User: The target is elongation factor Ts.

Target sequence: MSPKIAAADVKALRERTGAAMMDCKSALSEAGGDMEKAVELLRVKGQASAAKRSGRSTGEGIVSSYVHATGKIGVLVEVQCETDFVARNDDFRAFASEVALHVAAAAPRYVAAADVPAGEEASERAVFERKAAEEGKPENVRERIVEGQIAKWRKEIALLEQEHVNADKHGGKTIEELRQEASAKTGENIRIARFARFEVGADG

Starting binder sequence: SIRMLREYARVAVEAIRTGDEPSFVVEMFKFKMHIKRNPSPRGARLLNRLRAAFWAGDKRGAARAVRQLFEELA

The two are predicted to dock like this:
């Protein structure tokens, strides 16, 4: 280990990112001791690692639940992993609990943007296009405005695109980023398979 | 509406009293989204004071914040 890479910095990086000790040492070395650069290097590496795992079959997992203190919101979330060992792991179970809490608050409609029916997205796009036209937006900028509104709408309805509602705890990370971190920590593919949310007085 | 702000406050104060962080987090997110749709300087101030009270463990401060902004306890 280079004299420039202190053990305390490696520990701090591991605490911030959840990456393996050797990966933290390597990232700090590559970053020349720059903590923020090391964090970004690990974020990119973690995304690549999670992507490699994303094709693996997930036959194990847990159902996590949340019932709000008022009793008026209830959530079940199925979170999958590869082995029963990870299904019992505290980091995995904590992730599943955080997802259930988030679903209760943010009320997503779909797990992923890809799960949104094409007809529903087309209908929403048509609404945004009509609104832009009614507001007199020039034709050459309407497409850009509508695409921005679609992107915002996806973040309102697709779980994986939403920032976790506890910003103090998670620093604005999306549910997908938290999934990637849990996958990196456990070494297994992790999948949010589905959820159900009930709220008293809401229509289906 | 003032009735919705009162309900958010009631749930938050109870969560602070019992140490129920999950319920507090969910309720404060709902409160924040309500304020975004229905801007309220009083609501925003209450939200900030409730969050400060939660992190400080200040149960009585939370109750005072609600009383001061609605002139009634939640």
């Amino acid at each position: 280990m280079s004299p420039k890479i202190a053990a305390a910095d490696v520990k701090a990086l591991r605490e911030r990112t959840g990456a393996a000790m050797m990966d933290c040492k390597s990232a700090l070395s590559e970053a020349g001791g720059d903590m923020e650069k090391a964090v970004e290097l690990l974020r990119v590496k973690g995304q690549a690692s999670a992507a490699k795992r994303s094709g693996r079959s997930t036959g194990e997992g847990i159902v996590s639940s949340y019932v709000h203190a008022t009793g008026k919101i209830g959530v079940l979330v199925e979170v999958q992993c590869e082995t029963d060992f990870v299904a019992r792991n505290d980091d995995f179970r904590a992730f599943a609990s955080e997802v259930a809490l988030h679903v209760a608050a943010a009320a997503p409609r779909y797990v992923a943007a890809a799960d949104v029916p094409a007809g529903e997205e087309a209908s929403e796009r048509a609404v945004f296009e009509r609104k832009a036209a009614e507001e007199g937006k020039p034709e050459n900028v309407r497409e850009r405005i509508v695409e921005g509104q679609i992107a915002k709408w996806r973040k309102e309805i697709a779980l994986l695109e939403q920032e976790h509602v506890n910003a103090d705890k998670h620093g604005g990370k999306t549910i997908e980023e938290l999934r990637q971190e849990a996958s990196a920590k456990t070494g297994e593919n992790i999948r949010i398979a589905r959820f159900a949310r009930f709220e008293v007085g809401a229509d289906g | 509406s003032i009735r919705m702000l009162r309900e958010y406050a009631r749930v938050a104060v109870e969560a602070i009293r019992t140490g129920d962080e999950p319920s507090f987090v969910v309720e404060m997110f709902k409160f924040k989204m309500h304020i975004k749709r229905n801007p309220s300087p009083r609501g925003a101030r209450l939200l900030n004071r409730l969050r400060a009270a939660f992190w400080a463990g200040d149960k009585r401060g939370a109750a005072r914040a609600v009383r001061q902004l609605f002139e009634e306890l939640a």

All structures and outcomes discussed here are a model's predictions, plausible but not checked by measurement. What does V25K do in the binder's second helix?

Advisor: This variant is predicted to bind far more weakly. Lysine touches target N166 as valine does, but binder P22 and V26 lose target L101, and binder K30 loses target I73. Binder E7 gains a salt bridge to target K72, yet a long, charged side chain at 25 seems to unsettle the nearby packing.

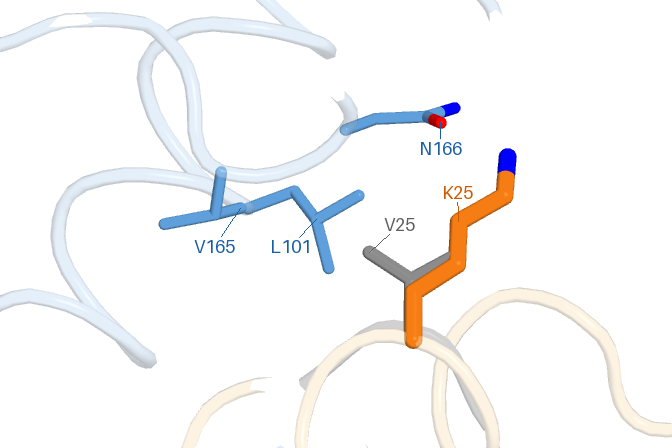
V25K is shown with the old side chain in gray, the new one in orange, and target L101, V165 and N166 in blue. Throughout, dashed lines are the polar contacts of just the one model drawn; the text counts only contacts that most of the models share.

User: What about V26A with F29L, in the same helix?

Advisor: Much weaker binding is predicted. In the parent sequence, V26 rests against target Y66, H68, L101 and A105, and F29 against target A105, A106 and V165. The variant cannot be placed reliably on the target. Shrinking both side chains probably removes too much hydrophobic surface, though their effects cannot be separated.

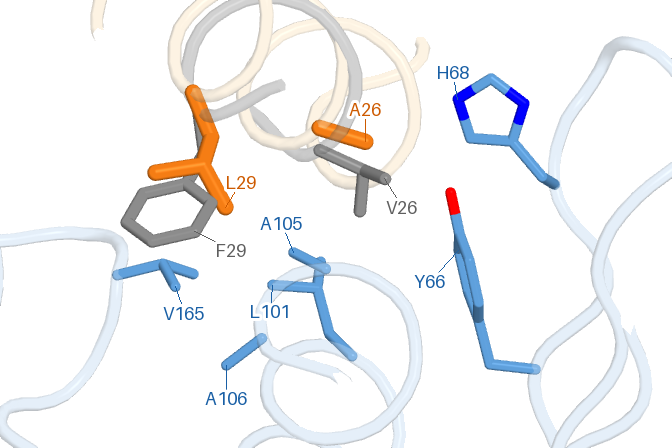
V26A and F29L appear with target Y66, H68, L101, A105, A106 and V165.

User: How does P22G with E27Y fare?

Advisor: The pair is predicted to bind more weakly. Early in the second helix, proline sits against target L101, which glycine only grazes. Tyrosine at 27 leans on target H68 but lacks glutamate's hydrogen bond to it. Binder S23 gains a hydrogen bond to that histidine, while binder K30 leaves target I73 and nears the like charge of target R197. Either mutation could be responsible.

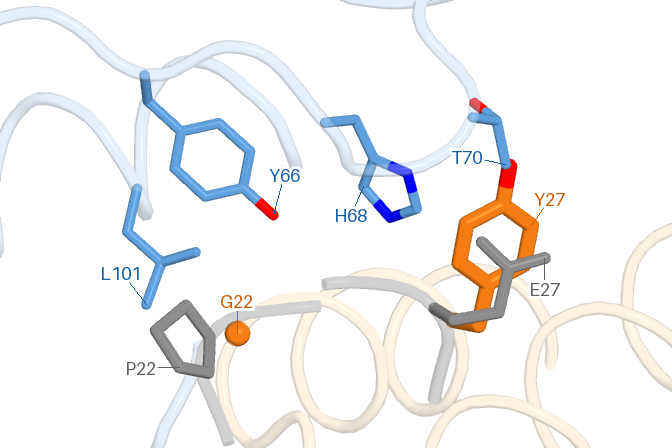
P22G and E27Y are drawn beside target Y66, H68, T70 and L101.

User: And V26F?

Advisor: It is predicted to bind more tightly, and becomes the parent sequence. Phenylalanine keeps valine's contacts with target H68 and A105 and trades Y66 and L101 for I73 and A104. Binder K30 shifts from target I73 to A105, hydrogen bonding to its backbone. The larger ring plausibly fills this mostly nonpolar patch better.

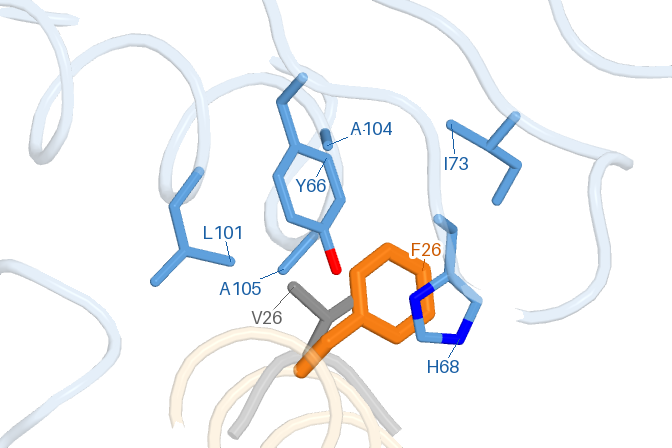
V26F is shown among target Y66, H68, I73, L101, A104 and A105.

User: What happens with V25L and K30F on that background?

Advisor: Predicted binding is far weaker. Valine at 25 now touches target L101, V165 and N166, whereas leucine keeps only N166. Phenylalanine at 30 merely brushes target I73 and A105 and cannot make lysine's hydrogen bond to the A105 backbone. Binder P22 also loses target L101. The added hydrophobic bulk appears to fit poorly at one or both positions.

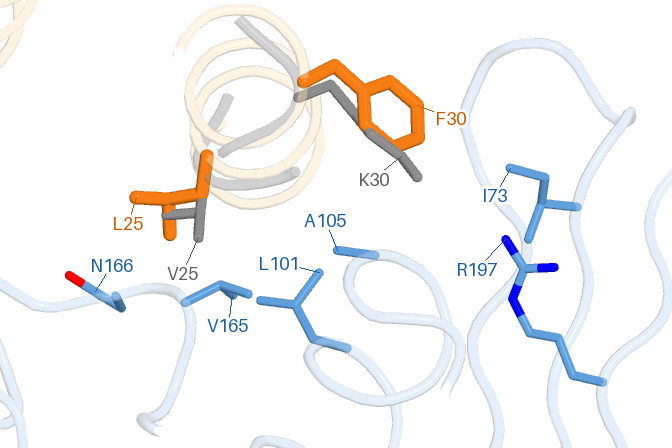
V25L and K30F appear with target I73, L101, A105, V165, N166 and R197.

User: Does S40N change anything?

Advisor: The variant is predicted to bind about as tightly as the parent sequence, and is not carried forward. Position 40 lies in a binder loop where neither serine nor asparagine makes lasting contact with the target, which probably explains the tolerance.

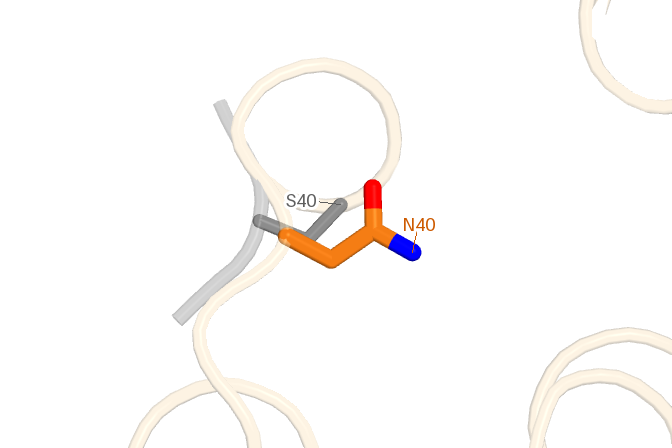
S40N is shown with no target residue near enough to draw.

User: What does P22N do?

Advisor: It is predicted to make the binder bind more weakly. Asparagine touches target Y66 and L101 just as proline does, although binder K30 stops packing against target A105. Proline's nonpolar ring may suit these neighbors or steady the helix start, but the contacts alone explain little.

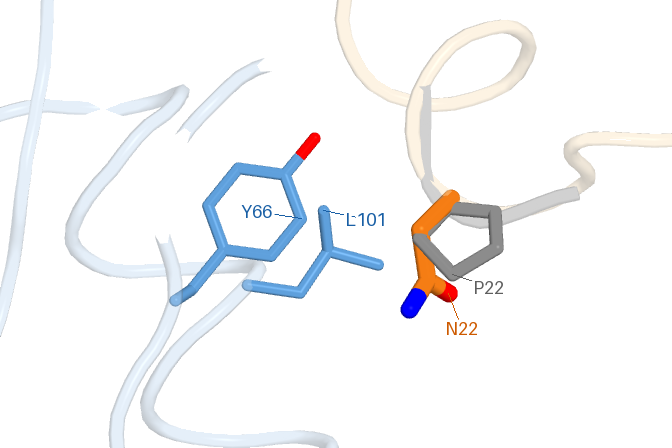
P22N is drawn next to target Y66 and L101.

User: How about V11I together with E27L?

Advisor: Weaker binding is expected. In the first helix, isoleucine settles against target T70, which valine only skims. Leucine at 27 stays against target H68 but gives up the hydrogen bond. E27Y loses that bond too, suggesting that the histidine favors a polar partner, although neither mutation at 27 is seen alone.

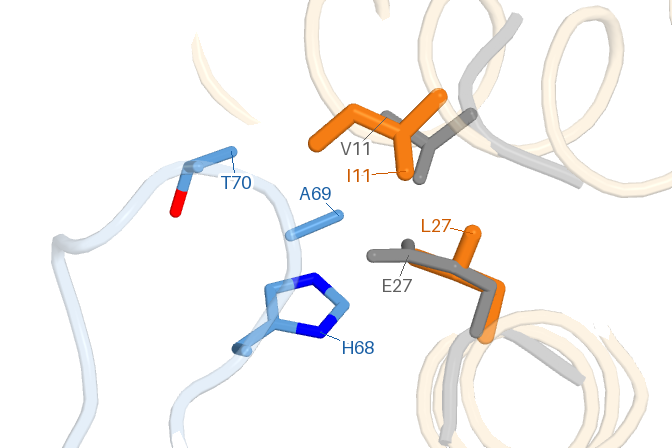
V11I and E27L appear beside target H68, A69 and T70.

User: What is the effect of F26I?

Advisor: This variant is predicted to bind more weakly. Isoleucine meets target Y66, H68, L101 and A105, as the original valine does, and misses the ring's contacts with I73 and A104. Binder P22 and V25 lose target L101, and binder K30 loses its hydrogen bond to target A105. Shape seems to matter here as well as hydrophobicity.

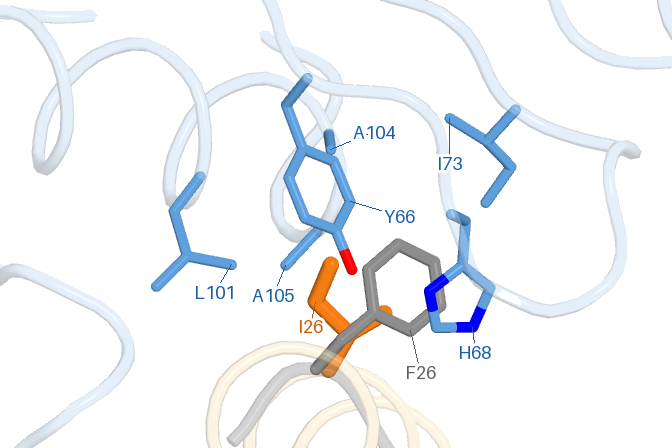
F26I is shown among target Y66, H68, I73, L101, A104 and A105.

User: And P22N combined with F26V?

Advisor: Predicted binding is essentially unchanged, and the parent sequence stays. Asparagine keeps target L101 but loses Y66, while valine trades target I73 and A104 for Y66 and L101. Binder K30 loses its hydrogen bond but regains target I73, and binder E21 gains a hydrogen bond to target N166. These gains may compensate, but the contacts do not settle why two separately unfavorable mutations are neutral together.

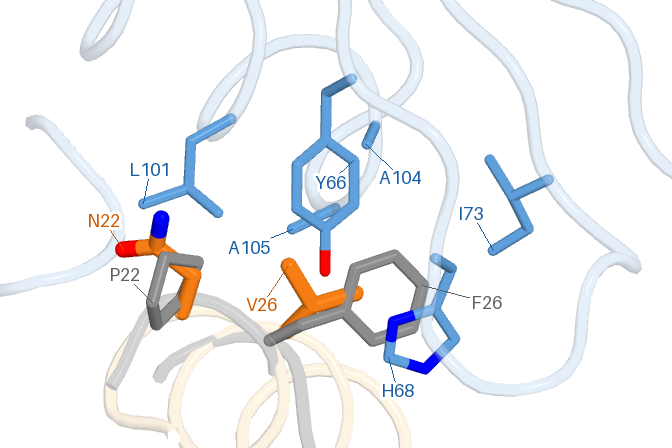
P22N and F26V are drawn with target Y66, H68, I73, L101, A104 and A105.

User: What comes of S23L with V25N?

Advisor: The binder is predicted to bind far more weakly. In the parent sequence, S23 lightly touches target Y66, H68 and A69, and V25 nestles against target L101, V165 and N166. The variant has no dependable bound arrangement to compare. A polar amide at 25 may be costly beside nonpolar side chains, though leucine at 23 could also interfere.

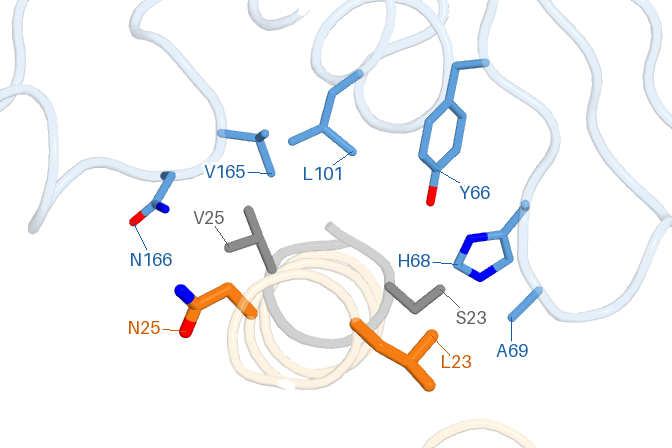
S23L and V25N appear with target Y66, H68, A69, L101, V165 and N166.

User: How do Y8R and V11H fare in the first helix?

Advisor: Together they are predicted to tighten binding, and both enter the parent sequence. Histidine lies against target T70, where valine makes only glancing contact, while binder E27 stops packing against target H68. Neither tyrosine nor arginine at 8 touches the target consistently. The closer contact at 11 might help, but neither mutation can be credited separately.

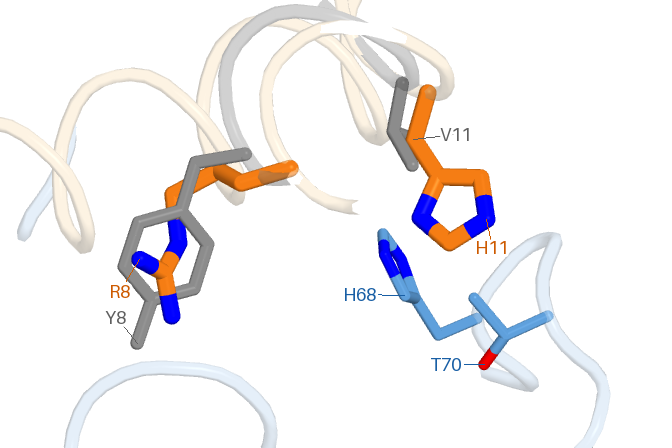
Y8R and V11H are shown with target H68 and T70.

User: What about H11V with L50A?

Advisor: This variant is predicted to bind more tightly, so it becomes the parent sequence. The restored valine only grazes target H68, A69 and T70, giving up histidine's firmer contact with T70, and binder E27 again packs against target H68. Position 50, in the third helix, has no persistent target contact as leucine or alanine. The contacts do not clearly explain the gain, but histidine at 11 is evidently dispensable.

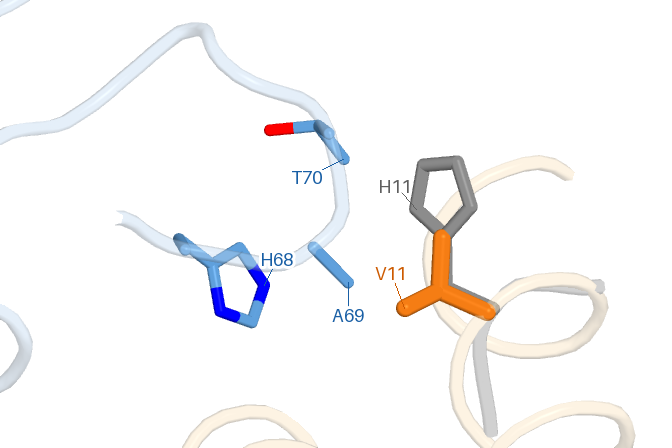
H11V is drawn beside target H68, A69 and T70.

User: What happens with F26Q and F29V?

Advisor: The prediction is much weaker binding. Glutamine hydrogen bonds to the backbone of target L101 but loses I73, and valine at 29 keeps target A105 and V165 but loses A106. Elsewhere, binder P22 loses target L101, binder V25 loses target V165, and binder K30 loses its hydrogen bond. The new polar contact apparently cannot make up for removing both aromatic rings.

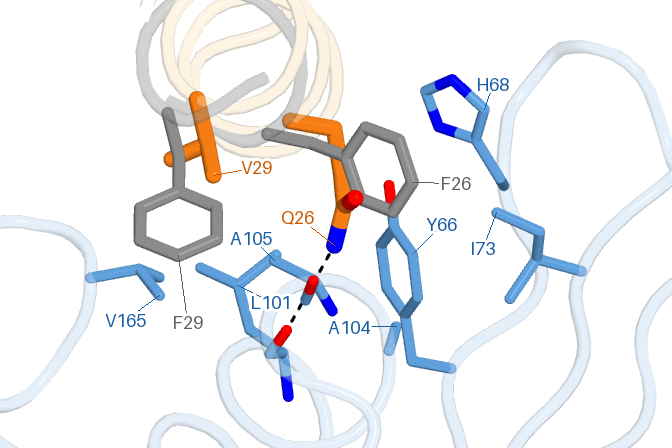
F26Q and F29V appear among target Y66, H68, I73, L101, A104, A105 and V165.

User: And F29I?

Advisor: It is predicted to bind far more weakly. Phenylalanine covers target A105, A106 and V165, whereas isoleucine leaves both alanines and touches V165 and N166. Binder V25 loses those same two residues, and binder P22 loses target L101. A broad ring probably covers the small alanines in a way branched side chains cannot, consistent with the variants carrying F29L and F29V.

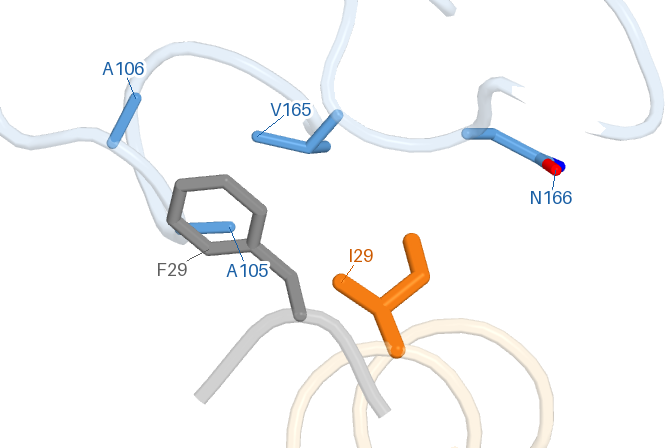
F29I is shown with target A105, A106, V165 and N166.

User: Which design is best overall?

Advisor: The one carrying Y8R, V26F and L50A, which is predicted to bind far more tightly than the starting binder and has a confidently modelled interface.

Its sequence is: SIRMLRERARVAVEAIRTGDEPSFVFEMFKFKMHIKRNPSPRGARLLNRARAAFWAGDKRGAARAVRQLFEELA

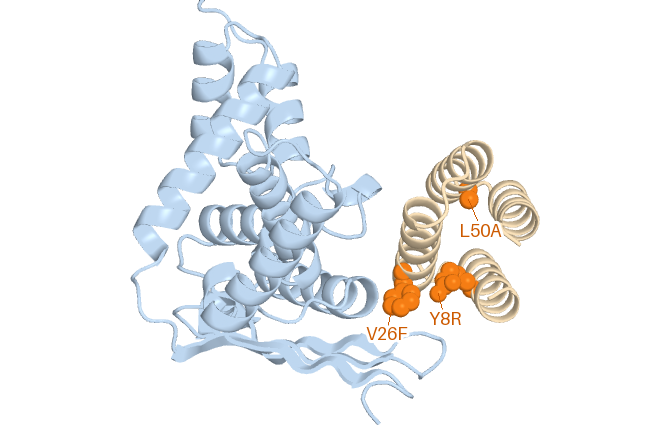
The whole complex is shown with the target in pale blue, the binder in pale orange, and side chains that differ from the start as orange spheres.

User: What does this target want from a binder?

Advisor: The predictions favor an interface carried by the binder's second helix, with phenylalanines at 26 and 29 covering target H68, I73, A104 to A106 and V165. Single mutations support both rings, as well as a compact valine at 25 and, less consistently, proline at 22.

Around that core, they favor hydrogen bonds from binder E27 to target H68 and from binder K30 to the backbone of target A105, though this evidence comes from paired mutations. In the third helix, binder R51 forms a salt bridge and W55 a hydrogen bond with target D168, but neither is varied. Binder R8 and A50 accompany predicted gains without a clear interface role.

The predictions argue against smaller side chains at 26 and 29, charge or extra bulk at 25, and trading the hydrogen bonds at 27 and 30 for hydrophobic surface.